Researcher: The target is a YolD-like family protein from Paenibacillus: MIRKVDKNLLKKVKCQVGNKSIVVRSKPQLSVVELQVIICAINKSIEDHSPLWLKVFYTNYDRVLHGIVMTADYQLQQIEFRNIRDQSEWVKIENILNII

The starting binder is an antibody Fv: VH: DVQLQESGPSLVKPSQTLSLTCSVTGDVDKKEVWSWIRKFPGNRLEYMGYVAAKGSTIYNPSLKSRISITRDTSKNQYYLDLNSVTTEDTATYYCANYTGTYWGQGTLVTVSA VL: DIVLTQSPATLSVTPGNSVSLSCRASQSIEEYLHWYQQKSHESPRLLIKAADDLESGIPSRFSGSGSGTDFTLSINSVETEDFGMYFCQQLYSFPATFGGGTKLEIK

Modelled complex:
Amino acid sequence: MIRKVDKNLLKKVKCQVGNKSIVVRSKPQLSVVELQVIICAINKSIEDHSPLWLKVFYTNYDRVLHGIVMTADYQLQQIEFRNIRDQSEWVKIENILNII
Amino acid sequence: DVQLQESGPSLVKPSQTLSLTCSVTGDVDKKEVWSWIRKFPGNRLEYMGYVAAKGSTIYNPSLKSRISITRDTSKNQYYLDLNSVTTEDTATYYCANYTGTYWGQGTLVTVSA
Amino acid sequence: DIVLTQSPATLSVTPGNSVSLSCRASQSIEEYLHWYQQKSHESPRLLIKAADDLESGIPSRFSGSGSGTDFTLSINSVETEDFGMYFCQQLYSFPATFGGGTKLEIK
């Protein structure tokens, strides 16, 4: 059984590793409207190379990614993102929290 | 090599529209995003905005609705219109690509009566 | 808008010596900082991308470091062609603001 970590549960439970308490972050659920905004921005960036600022979920903290979406892989649900170093990285669509 | 050249009037009267053209030559990506940046007396740089491949734009809020950036991709030309100028719009105006790898030489525009 | 504060405003140096130029952001900008050089009557020239990534064709005596709020451009063994203005630019949020610049001049 795969158990989702709820962000409310994250606020209530601390994990001990050695003698430290570690808070495990969970990914917020997005509404259909929020997902539609993200997908539309992705498609626009592929089409016209409009730059995006993506807020992306990571276990320890959110990051801002700045760049251009070059292509999308809909089978793997990820995008090829060209960053400001002119390097490509693959970003999973499920980890995109919003467009800043 | 890619070359950018700004052109337009060097003197504009207050309340008029400042209009500049950026002409691009050389082998550049047709989907390139083009920016306008200006440098005031005293070396302060201001990012004005950009135009993307299909004509979408983002503008610095400091320019309010005075700014318009457009493109004619078939001519490799990119345009800046700044309405209702004042003496505080006196600056050297540059076009550049979004990543800052190509810059024009800049054109000084003076706003005075 | 994110404010970038460059210091010192002017830096006098004898050719052959090394210098460091500071850019401090009003909030964390992660690594999203570019460095430019601008000599008299020239356009800006991109030196460093994303805090530490040396642009192709820029001499290796230039280097960048930092993340978050504090960033440094270093020039080892300054040459006479290095004198001029240096600007930082943040690319973390729109509008992409610039620092006020550091003038590097001969001592």

Where does it sit?

Modeller: Every structure and binding verdict here is a prediction from a modelled interface, not a measurement. H: and L: mark the binder's heavy and light chains, each numbered sequentially, and target residues have no prefix.

The heavy chain covers a helix end at I46, E47 and D48, and the following loop, H49 to P51. The light chain lies across strand residues W53, R63, V64 and H66, and reaches a loop carrying I84 and R85. Each mutant is compared with the baseline, meaning the best design so far.

Researcher: What does L:Y32F/L:S93T do?

Modeller: It is predicted to be severely damaging. In CDR-L1, L:Y32 hydrogen-bonds to the V64 backbone and rests against V64, H66 and I84, while L:S93 in CDR-L3 only grazes W53. Phenylalanine removes the hydroxyl and threonine adds a branch. The mutant cannot be placed reliably on the target, so neither swap can be singled out.

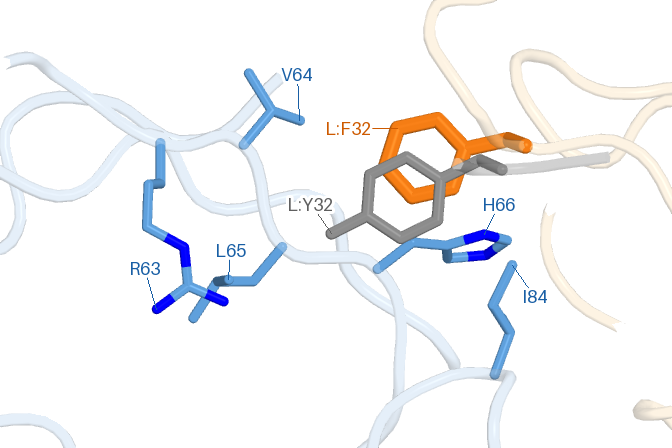
L:Y32F near V64, H66 and I84, with the old side chain gray, the new one orange and target residues blue. The close-ups each come from a single predicted structure, whose polar contacts are dashed; the discussion ignores those that don't recur across predictions.

Researcher: How about H:Y98F/L:K49R?

Modeller: This pair is also predicted to be highly damaging. H:Y98 in CDR-H3 lies against P51 and H66 and hydrogen-bonds to H66, whereas framework residue L:K49 merely brushes I84 and R85. No dependable binding mode emerges. Losing the polar group that meets H66 is a plausible cause, though the arginine may contribute.

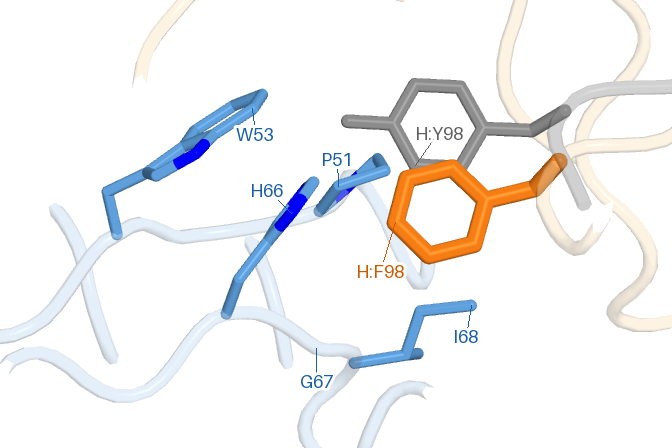
H:Y98F beside target residues P51, W53 and H66.

Researcher: What happens with H:V33H/H:Y50F?

Modeller: The swaps are predicted to be strongly damaging. H:V33 in CDR-H1 contacts H49, and H:Y50 in CDR-H2 contacts P51. Histidine is larger and more polar than valine and might fit this loop poorly, while phenylalanine keeps the ring without its hydroxyl. The new contacts are too uncertain to settle the cause.

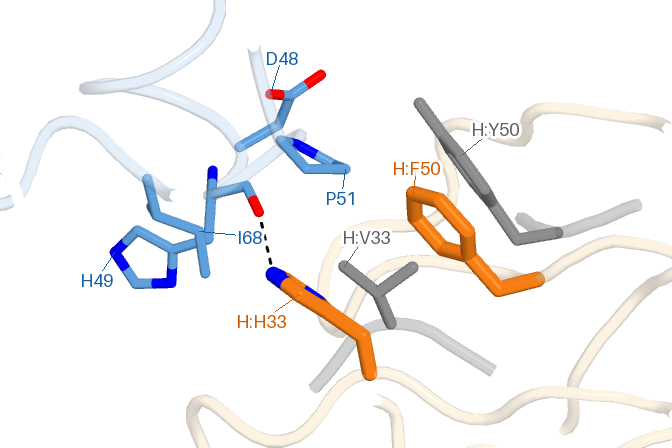
H:V33H/H:Y50F with target residues D48, H49 and P51.

Researcher: And L:D52N/L:D53T, in CDR-L2?

Modeller: That is predicted to be advantageous, and both swaps enter the baseline. L:D52 has a salt bridge with R85, which dwindles to a faint contact with asparagine. Next door, L:D53 hardly reaches R85, but threonine hydrogen-bonds to it and lies against it. L:E31 also gains a salt bridge with R85, and L:L91 gains contact with I84. The arginine thus still has an acidic partner, and the closer fit around it may explain the benefit.

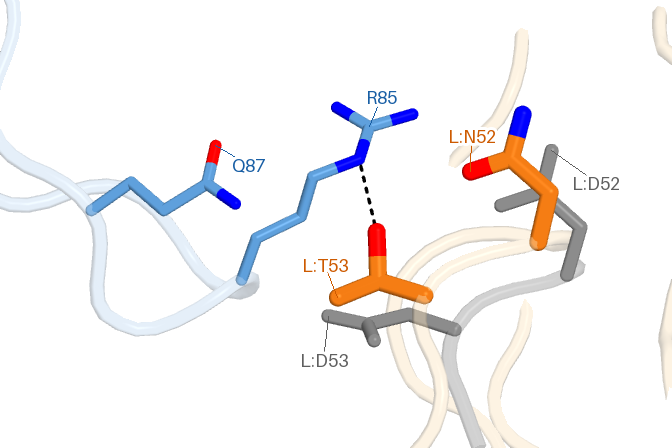
L:D52N/L:D53T near target residues R85 and Q87.

Researcher: Where does H:Y50W/H:Y98R land?

Modeller: It is predicted to be very damaging. Both new side chains still touch P51, and arginine keeps a hydrogen bond to H66, but the tyrosine's packing against H66 is gone. H:V33 shifts from H49 to P51, and R63 loses its salt bridge with L:E30 and its hydrogen bond with L:Y32. A hydrogen bond alone may not replace the tyrosine, although the bulkier tryptophan could also cause these shifts.

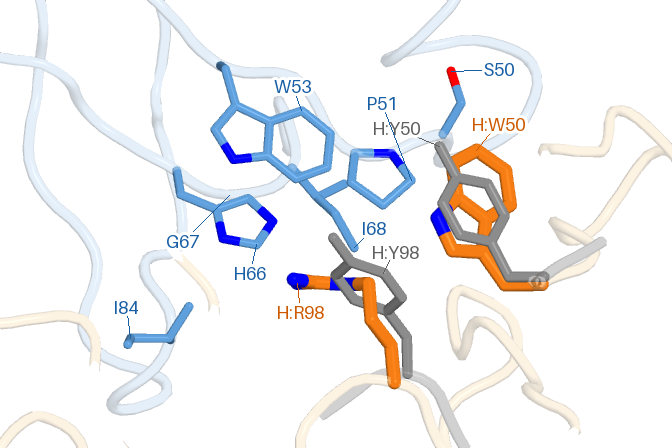
H:Y50W/H:Y98R among target residues P51, W53 and H66.

Researcher: What is the outcome for L:Y32V/L:F94W?

Modeller: This mutant is predicted to be severely damaging. In the current baseline, L:Y32 hydrogen-bonds to R63 and the V64 backbone and touches V64 and I84, while L:F94 in CDR-L3 leans on W53. Valine's side chain cannot hydrogen-bond, and tryptophan may crowd W53, but there is no trustworthy arrangement in which to check either idea.

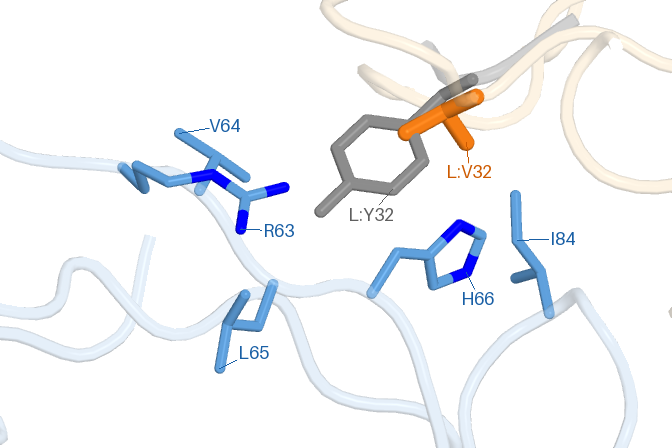
L:Y32V, laid onto the earlier design's pose, near R63, V64 and I84.

Researcher: What about H:Y98S/L:N52R?

Modeller: Together they are predicted to be highly damaging, and the binder's placement becomes uncertain. Serine is probably too short to reproduce the contacts of H:Y98 with P51 and H66. L:N52 only skims R85, and an arginine there could bring like charges together.

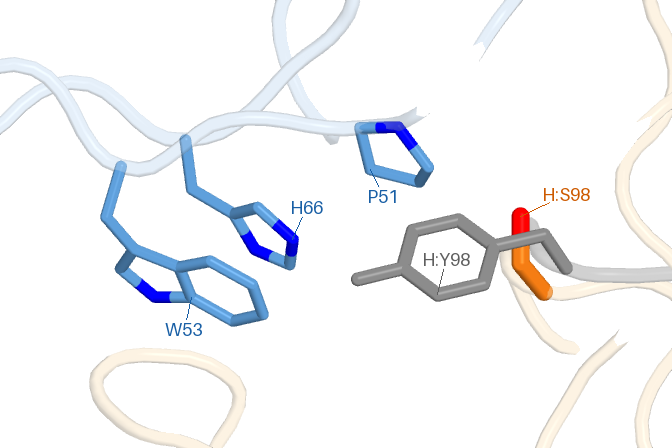
H:Y98S with target residues P51, W53 and H66.

Researcher: How does H:D29S/L:Y92W fare?

Modeller: It is predicted to be strongly damaging. In CDR-L3, tryptophan preserves the backbone hydrogen bond of L:Y92 to W53 and its contact with V64. The visible change is in CDR-H1, where H:D29 grazes H49 but serine grazes M70. H:K31 trades hydrogen bonds to the I46 and E47 backbones for contact with M70, H:V33 leaves H49, and H:E32 gains a salt bridge with R82. The new contacts apparently do not repay leaving the helix end, whichever swap drives the move.

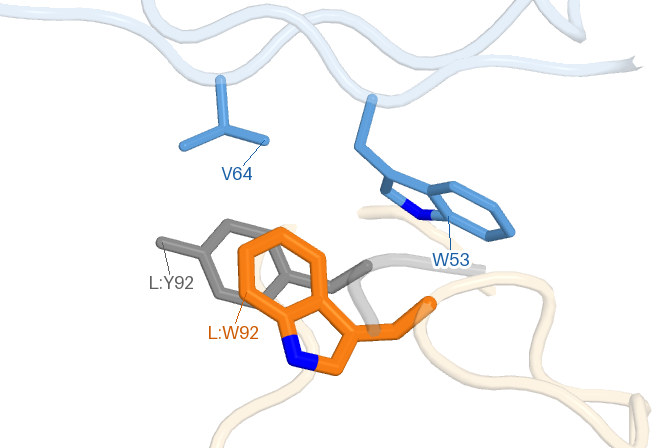
L:Y92W beside target residues W53 and V64.

Researcher: What comes of L:K49I/L:A50G?

Modeller: The pair is predicted to be very damaging, with no settled binding mode. In this baseline, L:K49 lies along R85 and hydrogen-bonds to its backbone. L:A50 in CDR-L2 nestles against I84 and R85, bonding to R85 through its own backbone. Isoleucine lacks lysine's amine, and glycine removes a methyl group and adds flexibility, so either could loosen the hold on this loop.

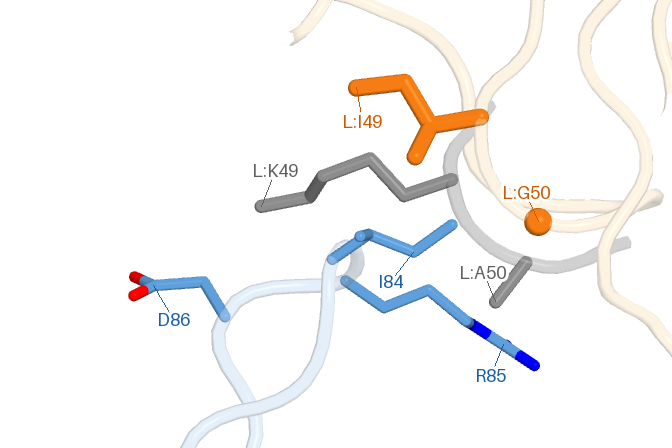
L:K49I/L:A50G near target residues I84, R85 and D86.

Researcher: And L:Y32L/L:K49E?

Modeller: This is predicted to be severely damaging too. Leucine cannot supply the tyrosine's hydrogen bonds to R63 and V64, and glutamate cannot donate lysine's bond to the R85 backbone. An acid near an arginine might look attractive, but the mutant has no reliable placement to show such a pairing.

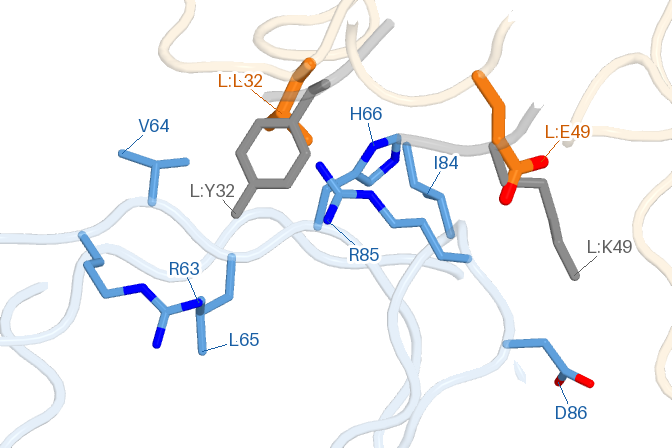
L:Y32L/L:K49E with target residues R63, V64, I84 and R85.

Researcher: What does H:A53Y/L:A96L give?

Modeller: It is predicted to be advantageous and becomes the baseline. In CDR-H2, tyrosine keeps alanine's packing and backbone-to-backbone hydrogen bond with D48, and adds further backbone hydrogen bonding there. In CDR-L3, L:A96 has no lasting target contact, whereas the longer leucine reaches W53. H:V33 also picks up P51. Covering the tryptophan with a nonpolar side chain plausibly helps, but the benefit belongs to the pair.

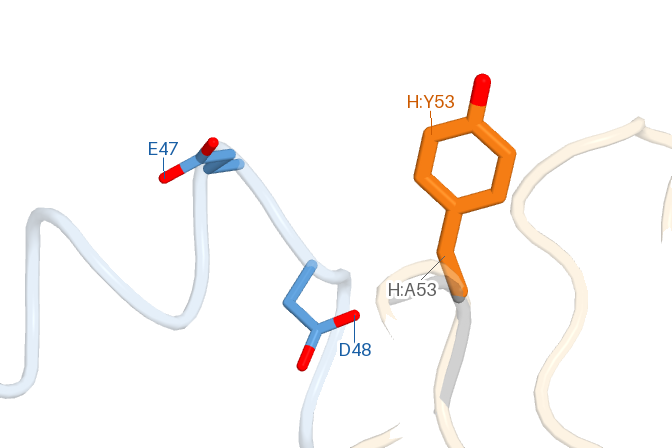
H:A53Y beside target residues E47 and D48.

Researcher: How about H:I58L/L:Y32S?

Modeller: These swaps are predicted to be advantageous, and both carry forward. H:I58 in CDR-H2 makes no persistent contact, and leucine just brushes W53. Serine gives up the tyrosine's bonds to R63 and V64, retaining only a light touch on I84. L:E30 and L:E31 lose their salt bridges with R63, while H:A52 gains contact with D48. The contacts do not explain the improvement. It does show that L:Y32 is dispensable here, so the earlier losses may reflect nonpolar replacements, partner swaps or the different baselines.

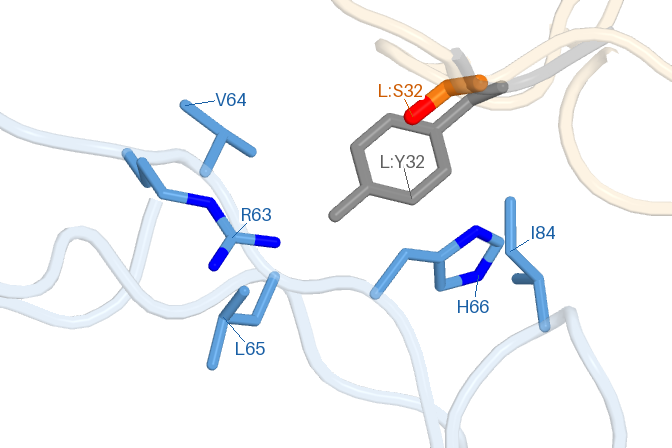
L:Y32S near target residues R63, V64 and I84.

Researcher: What happens with H:A52Y/L:L91F?

Modeller: The combination is predicted to be highly damaging. H:A52 in CDR-H2 sits against D48 and S50. L:L91 in CDR-L3 touches H66 and I84, with backbone hydrogen bonds to W53 and H66. Aromatic rings may overfill these spaces, though the mutant's geometry is too uncertain to confirm it.

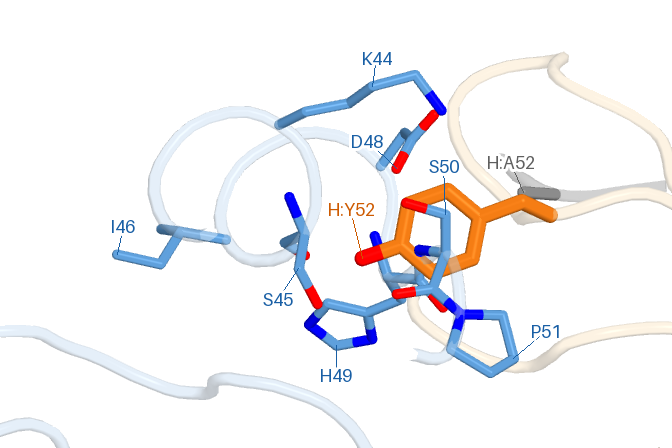
H:A52Y, laid onto the earlier design's pose, near D48, H49 and S50.

Researcher: Where does H:K31R/L:E55L land?

Modeller: It is predicted to be tolerated, with essentially no change, so the baseline stays. In CDR-H1, arginine keeps lysine's contact with H49 but drops the hydrogen bond to the I46 backbone, suggesting that this bond is not critical. Neither L:E55 in CDR-L2 nor its replacement steadily engages the target.

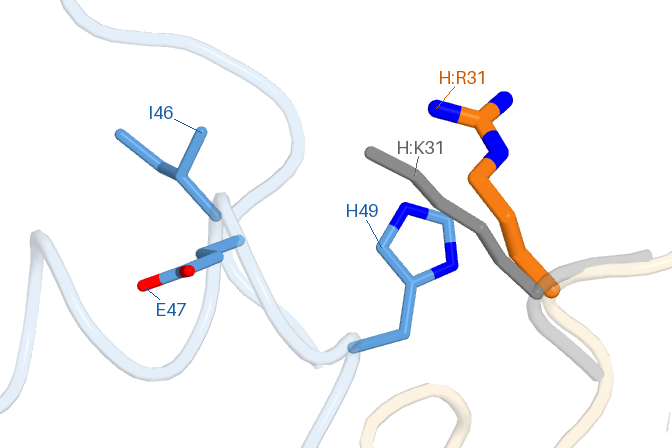
H:K31R with target residues I46, E47 and H49.

Researcher: What about L:L91E/L:Y92K?

Modeller: That mutant is predicted to be strongly damaging. Both positions keep their backbone hydrogen bonds, and glutamate still touches H66 and I84, even adding a bond to H66. Lysine, however, loses the tyrosine's packing against V64, and L:E30 lets go of R63 and the V64 backbone. Uncovering V64, or partly burying a charge beside I84, may outweigh the new bond.

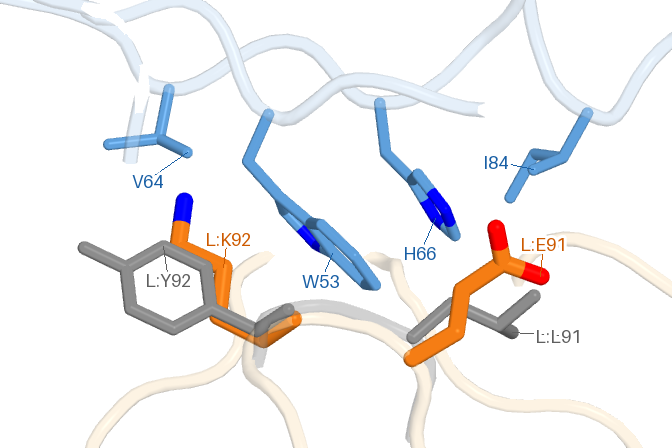
L:L91E/L:Y92K among target residues W53, V64, H66 and I84.

Researcher: How does H:V33I/L:L91Y fare?

Modeller: It is predicted to be severely damaging, and no credible complex emerges. H:V33 fits against H49 and P51, and L:L91 against H66 and I84. Both swaps add bulk where contact already exists, so crowding is a reasonable guess at either site.

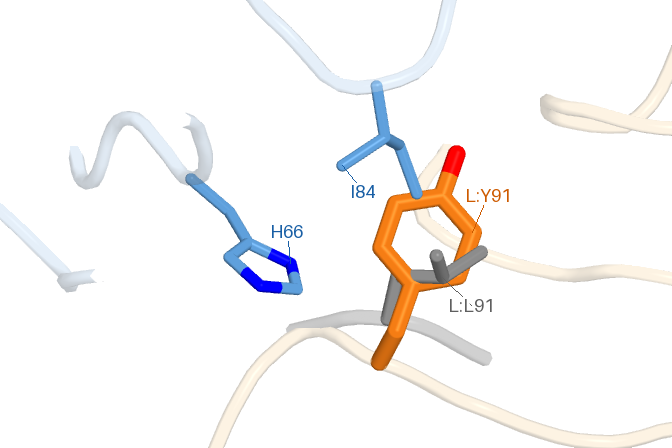
L:L91Y beside target residues H66 and I84.

Researcher: Which design is best overall?

Modeller: The one carrying H:A53Y/H:I58L and L:Y32S/L:D52N/L:D53T/L:A96L: VH: DVQLQESGPSLVKPSQTLSLTCSVTGDVDKKEVWSWIRKFPGNRLEYMGYVAYKGSTLYNPSLKSRISITRDTSKNQYYLDLNSVTTEDTATYYCANYTGTYWGQGTLVTVSA VL: DIVLTQSPATLSVTPGNSVSLSCRASQSIEESLHWYQQKSHESPRLLIKAANTLESGIPSRFSGSGSGTDFTLSINSVETEDFGMYFCQQLYSFPLTFGGGTKLEIK

Its predicted binding is far better than that of the starting design, and its interface is modelled with confidence.

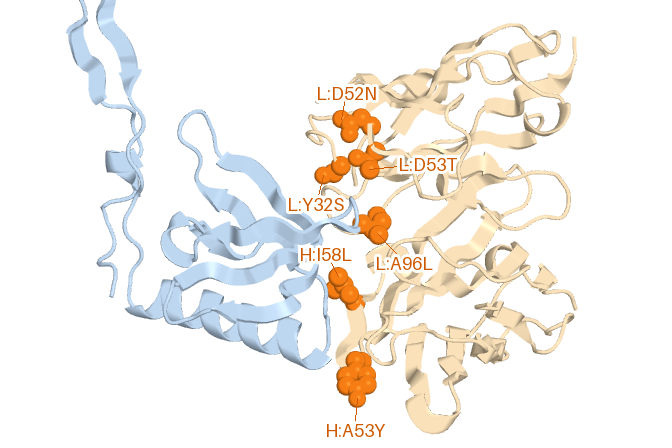
The whole final complex, with the target pale blue, the binder pale orange and side chains that differ from the start as orange spheres.

Researcher: What does this target want from a binder?

Modeller: The swaps all come in pairs, so preferences at single positions are inferences. Around D48 to P51, the predictions favor compact side chains at H:V33 and H:A52, a ring at H:Y50, and hydrogen bonds to D48 from H:S56 and the H:Y53 backbone. H:Y98 spans P51 and H66, offering both a ring and a polar tip.

Across the strands and I84, they favor hydrophobic cover: L:L91 on H66 and I84, L:Y92 on V64, and L:F94 and L:L96 on W53. R85 suits a mostly polar surround of acidic L:E31, hydrogen-bonding L:T53 and L:K49, and small L:A50. Salt bridges to R63 appear optional, and small, polar L:S32 is accommodated.

The predictions argue against replacing H:Y98 or L:K49, enlarging H:V33 or H:A52, and putting an aromatic ring or a charge in place of L:L91.